# Nanobody variants against a bacterial nucleotidyl transferase domain

The target was a bacterial polymerase nucleotidyl transferase domain-containing protein.

Target sequence: MKKNKILMMIKNSVKSIDPSAIVILFGSYARGDNKKESDIDLLILLNKDSVSRNDEKQIKYPLYEIEFEIGKIISPIVLTLKDWTSKHKITPFYENVTQEGIIL

Starting nanobody, numbered sequentially rather than by an antibody scheme: QLQLVESGGGLVQAGGSLRLSCTASGRPEKWGWFRQGPGKEREFVALILWEEGQSYYADSVKGRFTISRDNAKNTLYLQMNSLKSEDTAVYYCAALVRDRVTGRIATYWGKGTRVTVSS

The predicted pose of the binder on its target:
């Protein structure tokens, strides 16, 4: 299955649950040096004050269905945009995602 | 190489119950059930998540089906209650397995077990 089709399936899944969410691909898939064993690393930013357990489940669970179709592990991190641009802004993770990340 | 062996399918009256089993020859990362009805595309049924007690179900089966796992027997179960004619399908066990040495993910599918729900 082509990389672009996989990324479209992921984007559509998240956007169908929350159209305002920002979906960022990072890691080896974003750099283009991914291998067969590589996970698909996602940062998903919600336009909310906090992420509840239900919010996390609603976003993550449909992605786990996609894993079976594509034969790859999807590793989603779900944060609020507020926390991302404040609490996380000073971290090496923020720097790495800002440098290599691709908004889907 | 992982092998998945389903059993427990059969003919059952609407309103009845069946329990499907899937025995794996290894330890999957994720494990679940899919089904394919006559003339339909394969659809998701249920998935058991590694976190304790967490299960995920398709809306069409929520409240009627229960997925569970017996770690000692390396067996996945699907308890199907209150069966309807629209549950008629071939039920497939599916697993995602990460190779401990190479780190590669492989998807394995069983051959399926047929469930027929008569009215």
């Amino acid at each position: 299955m082509k990389k672009n089709k996989i990324l479209m399936m992921i984007k559509n899944s998240v956007k169908s649950i929350d159209p305002s969410a920002i979906v960022i691909l990072f890691g080896s898939y974003a750099r283009g040096d991914n291998k067969k064993e590589s996970d698909i690393d996602l940062l998903i930013l919600l336009n909310k004050d906090s992420v509840s357990r239900n919010d996390e489940k609603q976003i993550k669970y449909p992605l786990y269905e996609i894993e079976f179709e594509i034969g790859k592990i999807i590793s989603p991190i779900v944060l609020t945009l507020k926390d991302w641009t404040s609490k996380h802004k000073i971290t090496p993770f923020y720097e790495n995602v800002t440098q290599e990340g691709i908004i889907l | 190489q992982l092998q998945l062996v389903e059993s427990g399918g059969g003919l059952v009256q609407a309103g009845g119950s069946l329990r499907l089993s899937c025995t794996a020859s290894g330890r999957p990362e994720k494990w679940g059930w899919f089904r394919q009805g006559p003339g339909k595309e394969r659809e998701f049924v249920a998935l058991i998540l590694w976190e304790e007690g967490q299960s995920y179900y398709a809306d069409s089966v929520k409240g009627r089906f229960t997925i569970s796992r017996d770690n000692a027997k390396n067996t996945l179960y699907l308890q199907m209650n209150s069966l309807k004619s629209e549950d008629t399908a071939v039920y497939y066990c599916a697993a995602l397995v990460r190779d401990r040495v190479t780190g590669r993910i492989a998807t394995y599918w069983g051959k399926g077990t047929r469930v027929t729900v008569s009215s």

None of these binders was made or tested; all structures and binding effects are predictions.

## Gln54Tyr

Gln54Tyr versus the starting design: about equivalent in predicted binding. The binder's glutamine had hydrogen-bonded to target Tyr61, whereas tyrosine rested against that ring and target Lys57. The added packing may simply have offset the lost bond. The starting design remained the current lead.

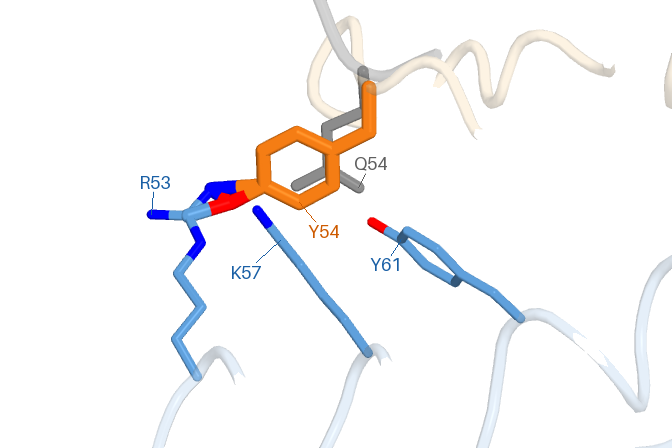
Gln54Tyr near target Lys57 and Tyr61, with the old side chain gray, the new one orange and target residues blue. The close-ups each come from a single predicted structure, whose polar contacts are dashed; a bond that most other predictions lack is treated as absent in the text.

## Ala94Leu and Arg98Trp

The binder with Ala94Leu and Arg98Trp was predicted to underperform the current lead badly. Ala94 had sat against target Phe68, and Arg98 had formed a salt bridge with target Asp39. This candidate could not be placed reliably, so crowding at 94 and lost charge pairing at 98 are only possible explanations.

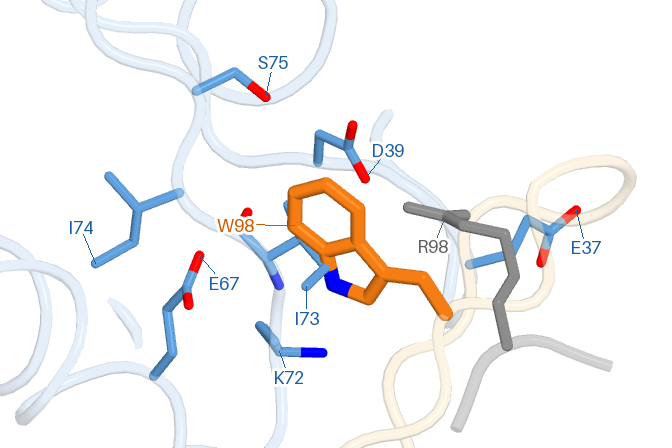
Arg98Trp, overlaid on the earlier pose, near target Asp39 and Ile73.

## Leu47Ile, Ala94Leu and Thr102Glu

Assessed together, Leu47Ile, Ala94Leu and Thr102Glu left predicted binding far below the current lead's. Leu47 had contacted target Tyr64 and Phe68, while Thr102 grazed target Glu37. No dependable pose emerged. Reshaping two side chains around Phe68 may have spoiled the fit, and Glu37 could have repelled the new glutamate.

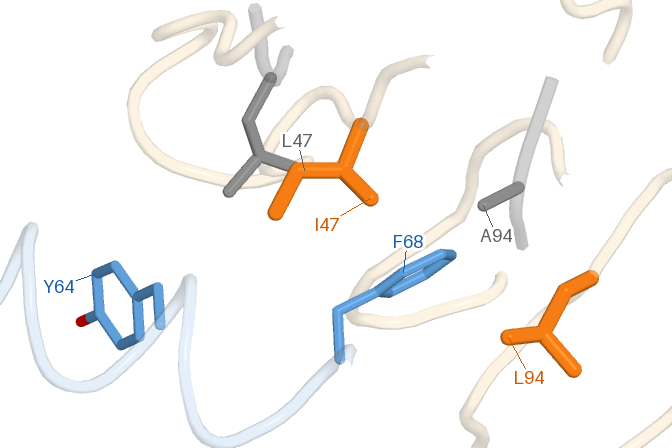
Leu47Ile and Ala94Leu beside target Tyr64 and Phe68.

## Leu96Asp

Within the binder, the Leu96Asp change sharply decreased predicted affinity. Leucine had lain against Glu67 and Phe68 on a target helix. Aspartate left the binding geometry uncertain, plausibly because it removed hydrophobic cover from the ring and put a negative charge beside another.

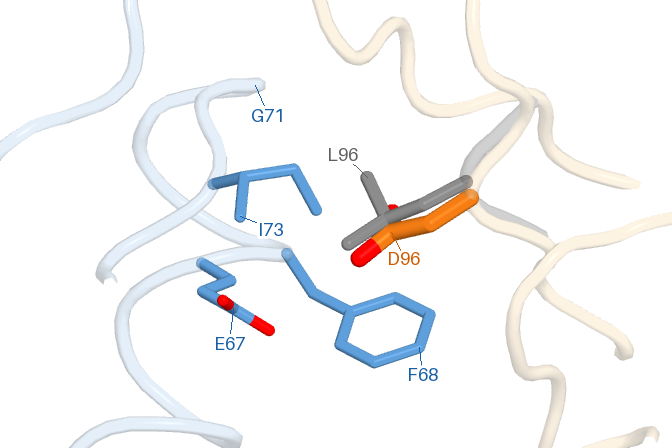
Leu96Asp, overlaid on the earlier pose, near target Glu67 and Phe68.

## Leu47Phe, Leu49Asp and Tyr56Val

Bearing Leu47Phe, Leu49Asp and Tyr56Val, the binder was expected to bind less strongly. The two leucines had together covered target Tyr61, Tyr64 and Phe68, while Tyr56 touched target Tyr61 and hydrogen-bonded to target Glu65. The new contacts were unclear, and any of these mutations could have disturbed the fit to this aromatic patch.

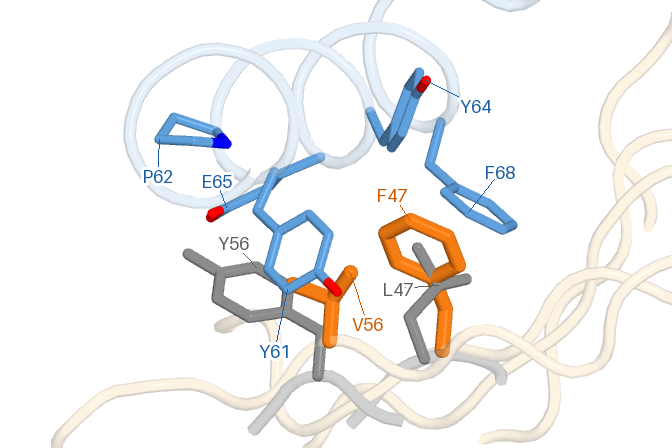
Tyr56Val and Leu47Phe near target Tyr61, Tyr64, Glu65 and Phe68.

## Ile105Ser

Ile105Ser versus the current lead: much stronger predicted binding. Isoleucine had leaned on target loop residues Gly71, Lys72 and Ile73. Serine kept only the Ile73 contact, but binder Leu96 now reached Gly71 and binder Arg98 reached Ile73. The smaller side chain probably let its neighbours settle closer to the loop. This candidate became the current lead.

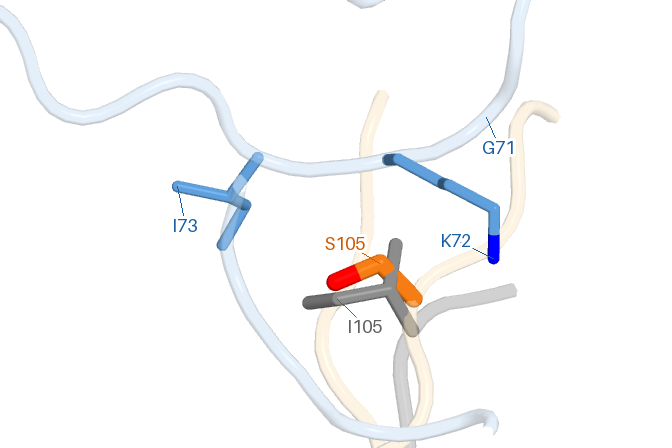
Ile105Ser beside target Gly71, Lys72 and Ile73.

## Tyr56Ile

The binder with Tyr56Ile was predicted to underperform the current lead. In that lead, Tyr56 lay against target Tyr61 and Pro62. Isoleucine retained only Tyr61, suggesting that the ring's longer reach mattered.

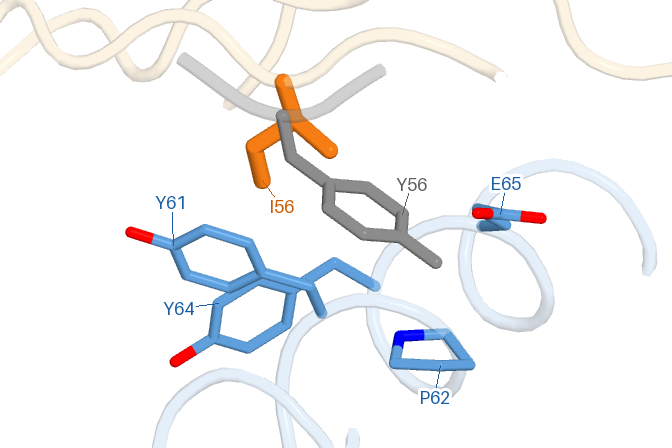
Tyr56Ile near target Tyr61 and Pro62.

## Leu49Lys, Ala95Tyr and Arg98Met

When Leu49Lys, Ala95Tyr and Arg98Met were assessed, computed binding fell far short of the current lead's. Leu49 had contacted target Tyr61 and Tyr64, Ala95 had brushed target Phe68, and Arg98 had engaged target Asp39 and Ile73. Methionine cannot form the salt bridge, but with three mutations and no trustworthy pose, the cause stayed open.

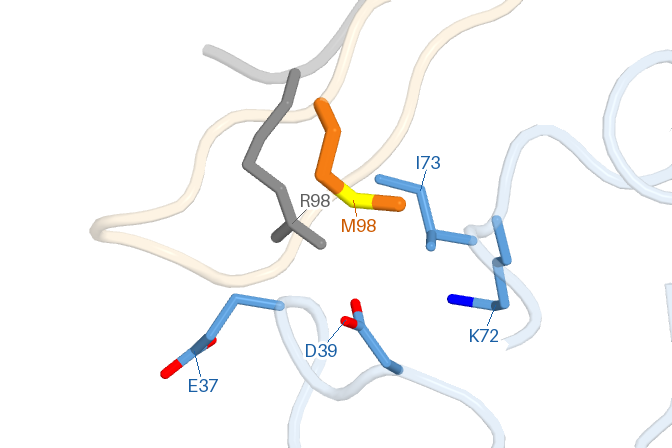
Arg98Met, overlaid on the earlier pose, near target Asp39 and Ile73.

## Leu47Tyr, Tyr56Leu and Gly103Ser

Together, Leu47Tyr, Tyr56Leu and Gly103Ser greatly decreased the binder's predicted affinity. Leu47 had nestled among target Tyr61, Tyr64 and Phe68, whereas Gly103 only skimmed target Glu37. The new complex was poorly defined. Tyrosine may have been too bulky at 47, and leucine too short at 56.

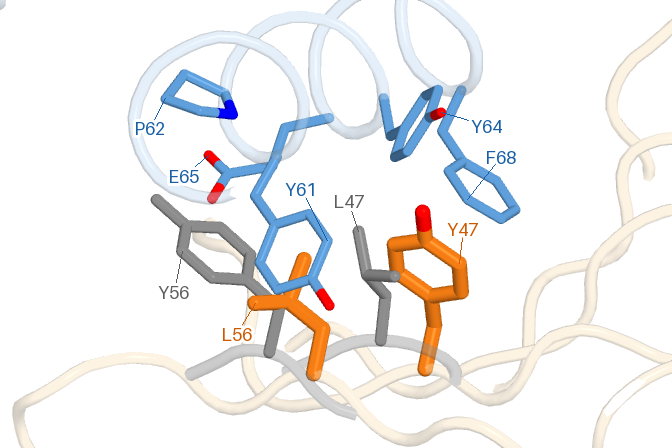
Leu47Tyr and Tyr56Leu near target Tyr61, Pro62, Tyr64 and Phe68.

## Leu96Gln, Gly103Glu and Arg104Tyr

Bearing Leu96Gln, Gly103Glu and Arg104Tyr, the binder was predicted to bind far less strongly. Leu96 had covered target Glu67, Phe68 and Gly71, and Arg104 had rested on target Lys36 and Glu37. No convincing arrangement emerged. A polar residue at 96 echoed Leu96Asp, though the new acid near Glu37 or the loss of arginine could also have contributed.

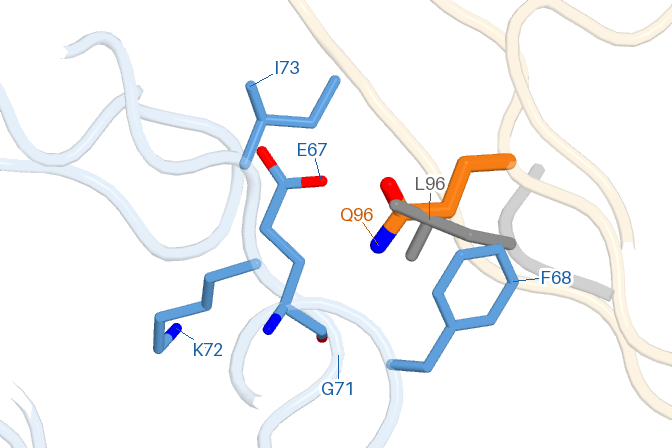
Leu96Gln near target Glu67, Phe68 and Gly71.

## Trp31Met, Gln54Asp and Arg104Pro

Trp31Met, Gln54Asp and Arg104Pro versus the current lead: stronger predicted binding. Gln54 had by now only packed against target Tyr61, and aspartate added a hydrogen bond. Proline kept the contacts with target Lys36 and Glu37 while removing a positive charge near the lysine. Met31, like tryptophan, hardly reached target Phe68.

Elsewhere, binder Leu47 gained contact with target Glu65, binder Leu96 reached target Ile73, and binder Ser105 hydrogen-bonded to the target's Gly71 backbone. No single mutation could be credited, and all three were carried forward.

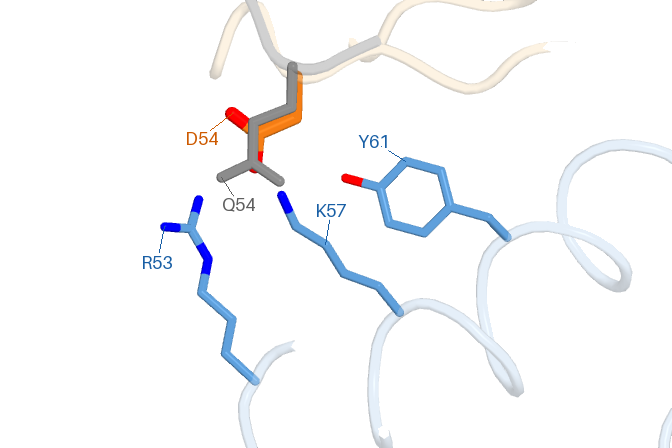
Gln54Asp near target Arg53, Lys57 and Tyr61.

## Lys30Ile, Leu47Val and Ala95Phe

The binder with Lys30Ile, Leu47Val and Ala95Phe trailed the current lead by a wide margin in predicted binding. Lys30 had stretched across target Tyr64 and Phe68 and formed a salt bridge with target Glu67. The candidate's placement was unreliable. Losing that bridge, shortening Leu47 and adding bulk near Phe68 were all plausible costs.

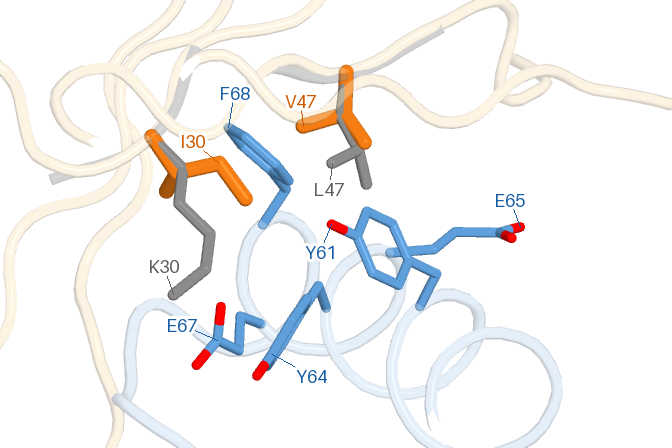
Lys30Ile and Leu47Val, overlaid on the earlier pose, near target Tyr64, Glu67 and Phe68.

## Lys30Asp

Assessed alone, Lys30Asp gave far weaker predicted binding than the current lead. No clear pose was found. Aspartate probably turned attraction to target Glu67 into repulsion, and it lacked the long hydrocarbon stem that lysine had laid against the target's rings.

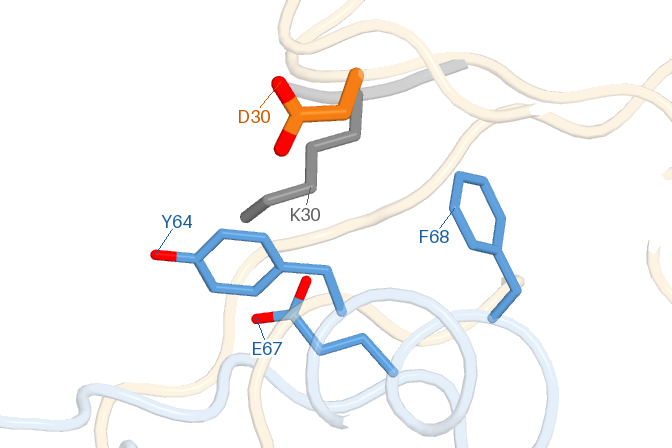
Lys30Asp, overlaid on the earlier pose, near target Tyr64, Glu67 and Phe68.

## Pro104Arg and Ala106Gln

Within the binder, Pro104Arg and Ala106Gln increased predicted affinity. The restored arginine touched target Lys36 and Glu37, as proline had, and brought back the like-charge pairing with Lys36. Position 106 still only grazed target Gly71, and binder Ser105 lost its hydrogen bond. These contacts did not explain the gain, but the result cautioned against crediting proline for the earlier one. This candidate became the current lead.

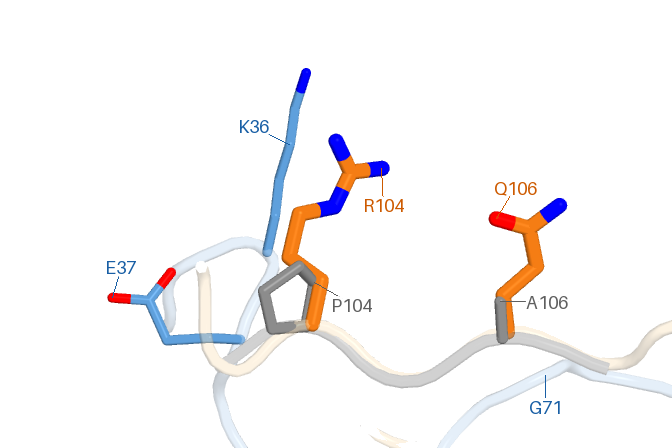
Pro104Arg and Ala106Gln near target Lys36, Glu37 and Gly71.

## Lys30Tyr and Asp54Tyr

Bearing Lys30Tyr and Asp54Tyr, the binder was expected to bind much less strongly. The replaced residues had supplied the salt bridge to target Glu67 and the hydrogen bond to target Tyr61, and the new contacts could not be determined. Since an earlier background tolerated tyrosine at 54, losing Lys30 seemed the likelier cause.

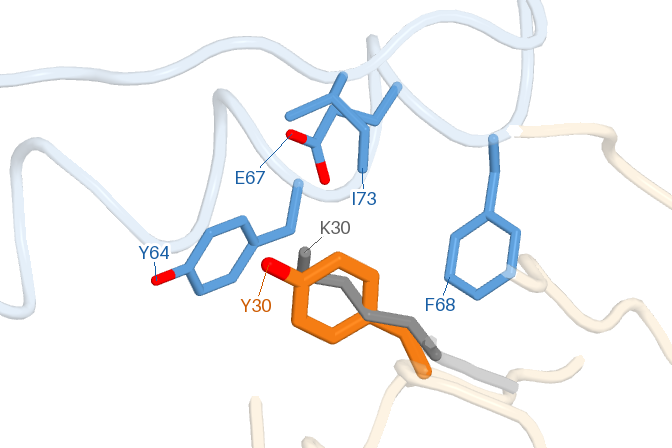
Lys30Tyr near target Tyr64, Glu67 and Phe68.

## Asp54Ser, Tyr56Arg and Ser105Asn

Asp54Ser, Tyr56Arg and Ser105Asn versus the current lead: far weaker predicted binding. Asp54 and Tyr56 had both engaged target Tyr61, and Ser105 had touched target Ile73. The modelled complex was too uncertain to interpret, though earlier single mutations suggested that losing the ring at 56 or enlarging 105 could hurt.

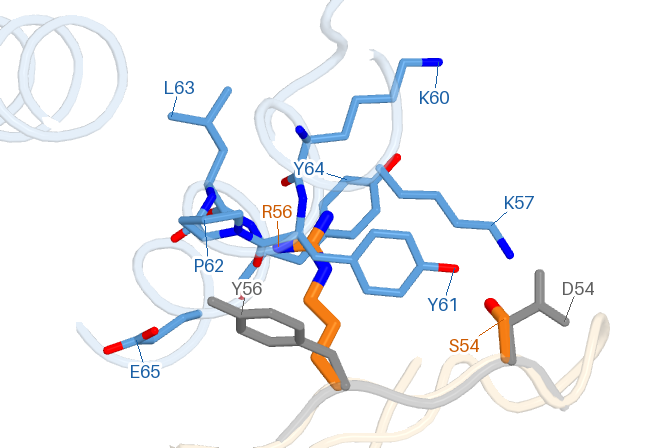
Tyr56Arg and Asp54Ser, overlaid on the earlier pose, near target Lys57, Tyr61 and Pro62.

## The final design and what the target favors

The best design came from the Pro104Arg and Ala106Gln candidate, with a confidently modelled interface and far better predicted binding than the start. It carried Trp31Met, Gln54Asp, Ile105Ser and Ala106Gln, with position 104 back at arginine.

Final sequence: QLQLVESGGGLVQAGGSLRLSCTASGRPEKMGWFRQGPGKEREFVALILWEEGDSYYADSVKGRFTISRDNAKNTLYLQMNSLKSEDTAVYYCAALVRDRVTGRSQTYWGKGTRVTVSS

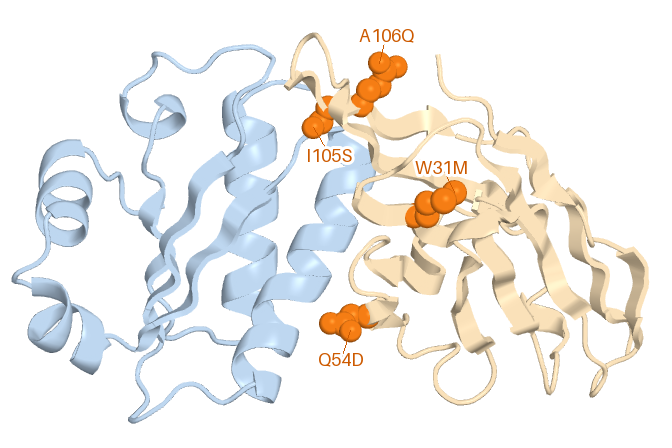
The final complex, with the target pale blue, the binder pale orange and side chains differing from the start as orange spheres.

The predictions favored close, mostly hydrophobic cover for the target helix bearing Tyr61, Tyr64 and Phe68. Binder Phe34, Phe44, Leu47, Leu49, Tyr56, Ala94 and Leu96 provided it, with single mutations supporting leucine at 96 and tyrosine at 56. Around that core, binder Lys30 and Arg98 paired with target Glu67 and Asp39, while binder Asp54 and Thr107 hydrogen-bonded to target Tyr61 and the Phe68 backbone, respectively. At 105, facing the target's Gly71 to Ile73 loop, small serine was much preferred to isoleucine despite making fewer contacts itself.

The clearest things to avoid were acids at binder positions 30 and 96. Reshaping Leu47, charging position 49, enlarging Ala94 or Ala95, and replacing Arg98 also looked unfavorable, although these were only ever tried alongside other mutations.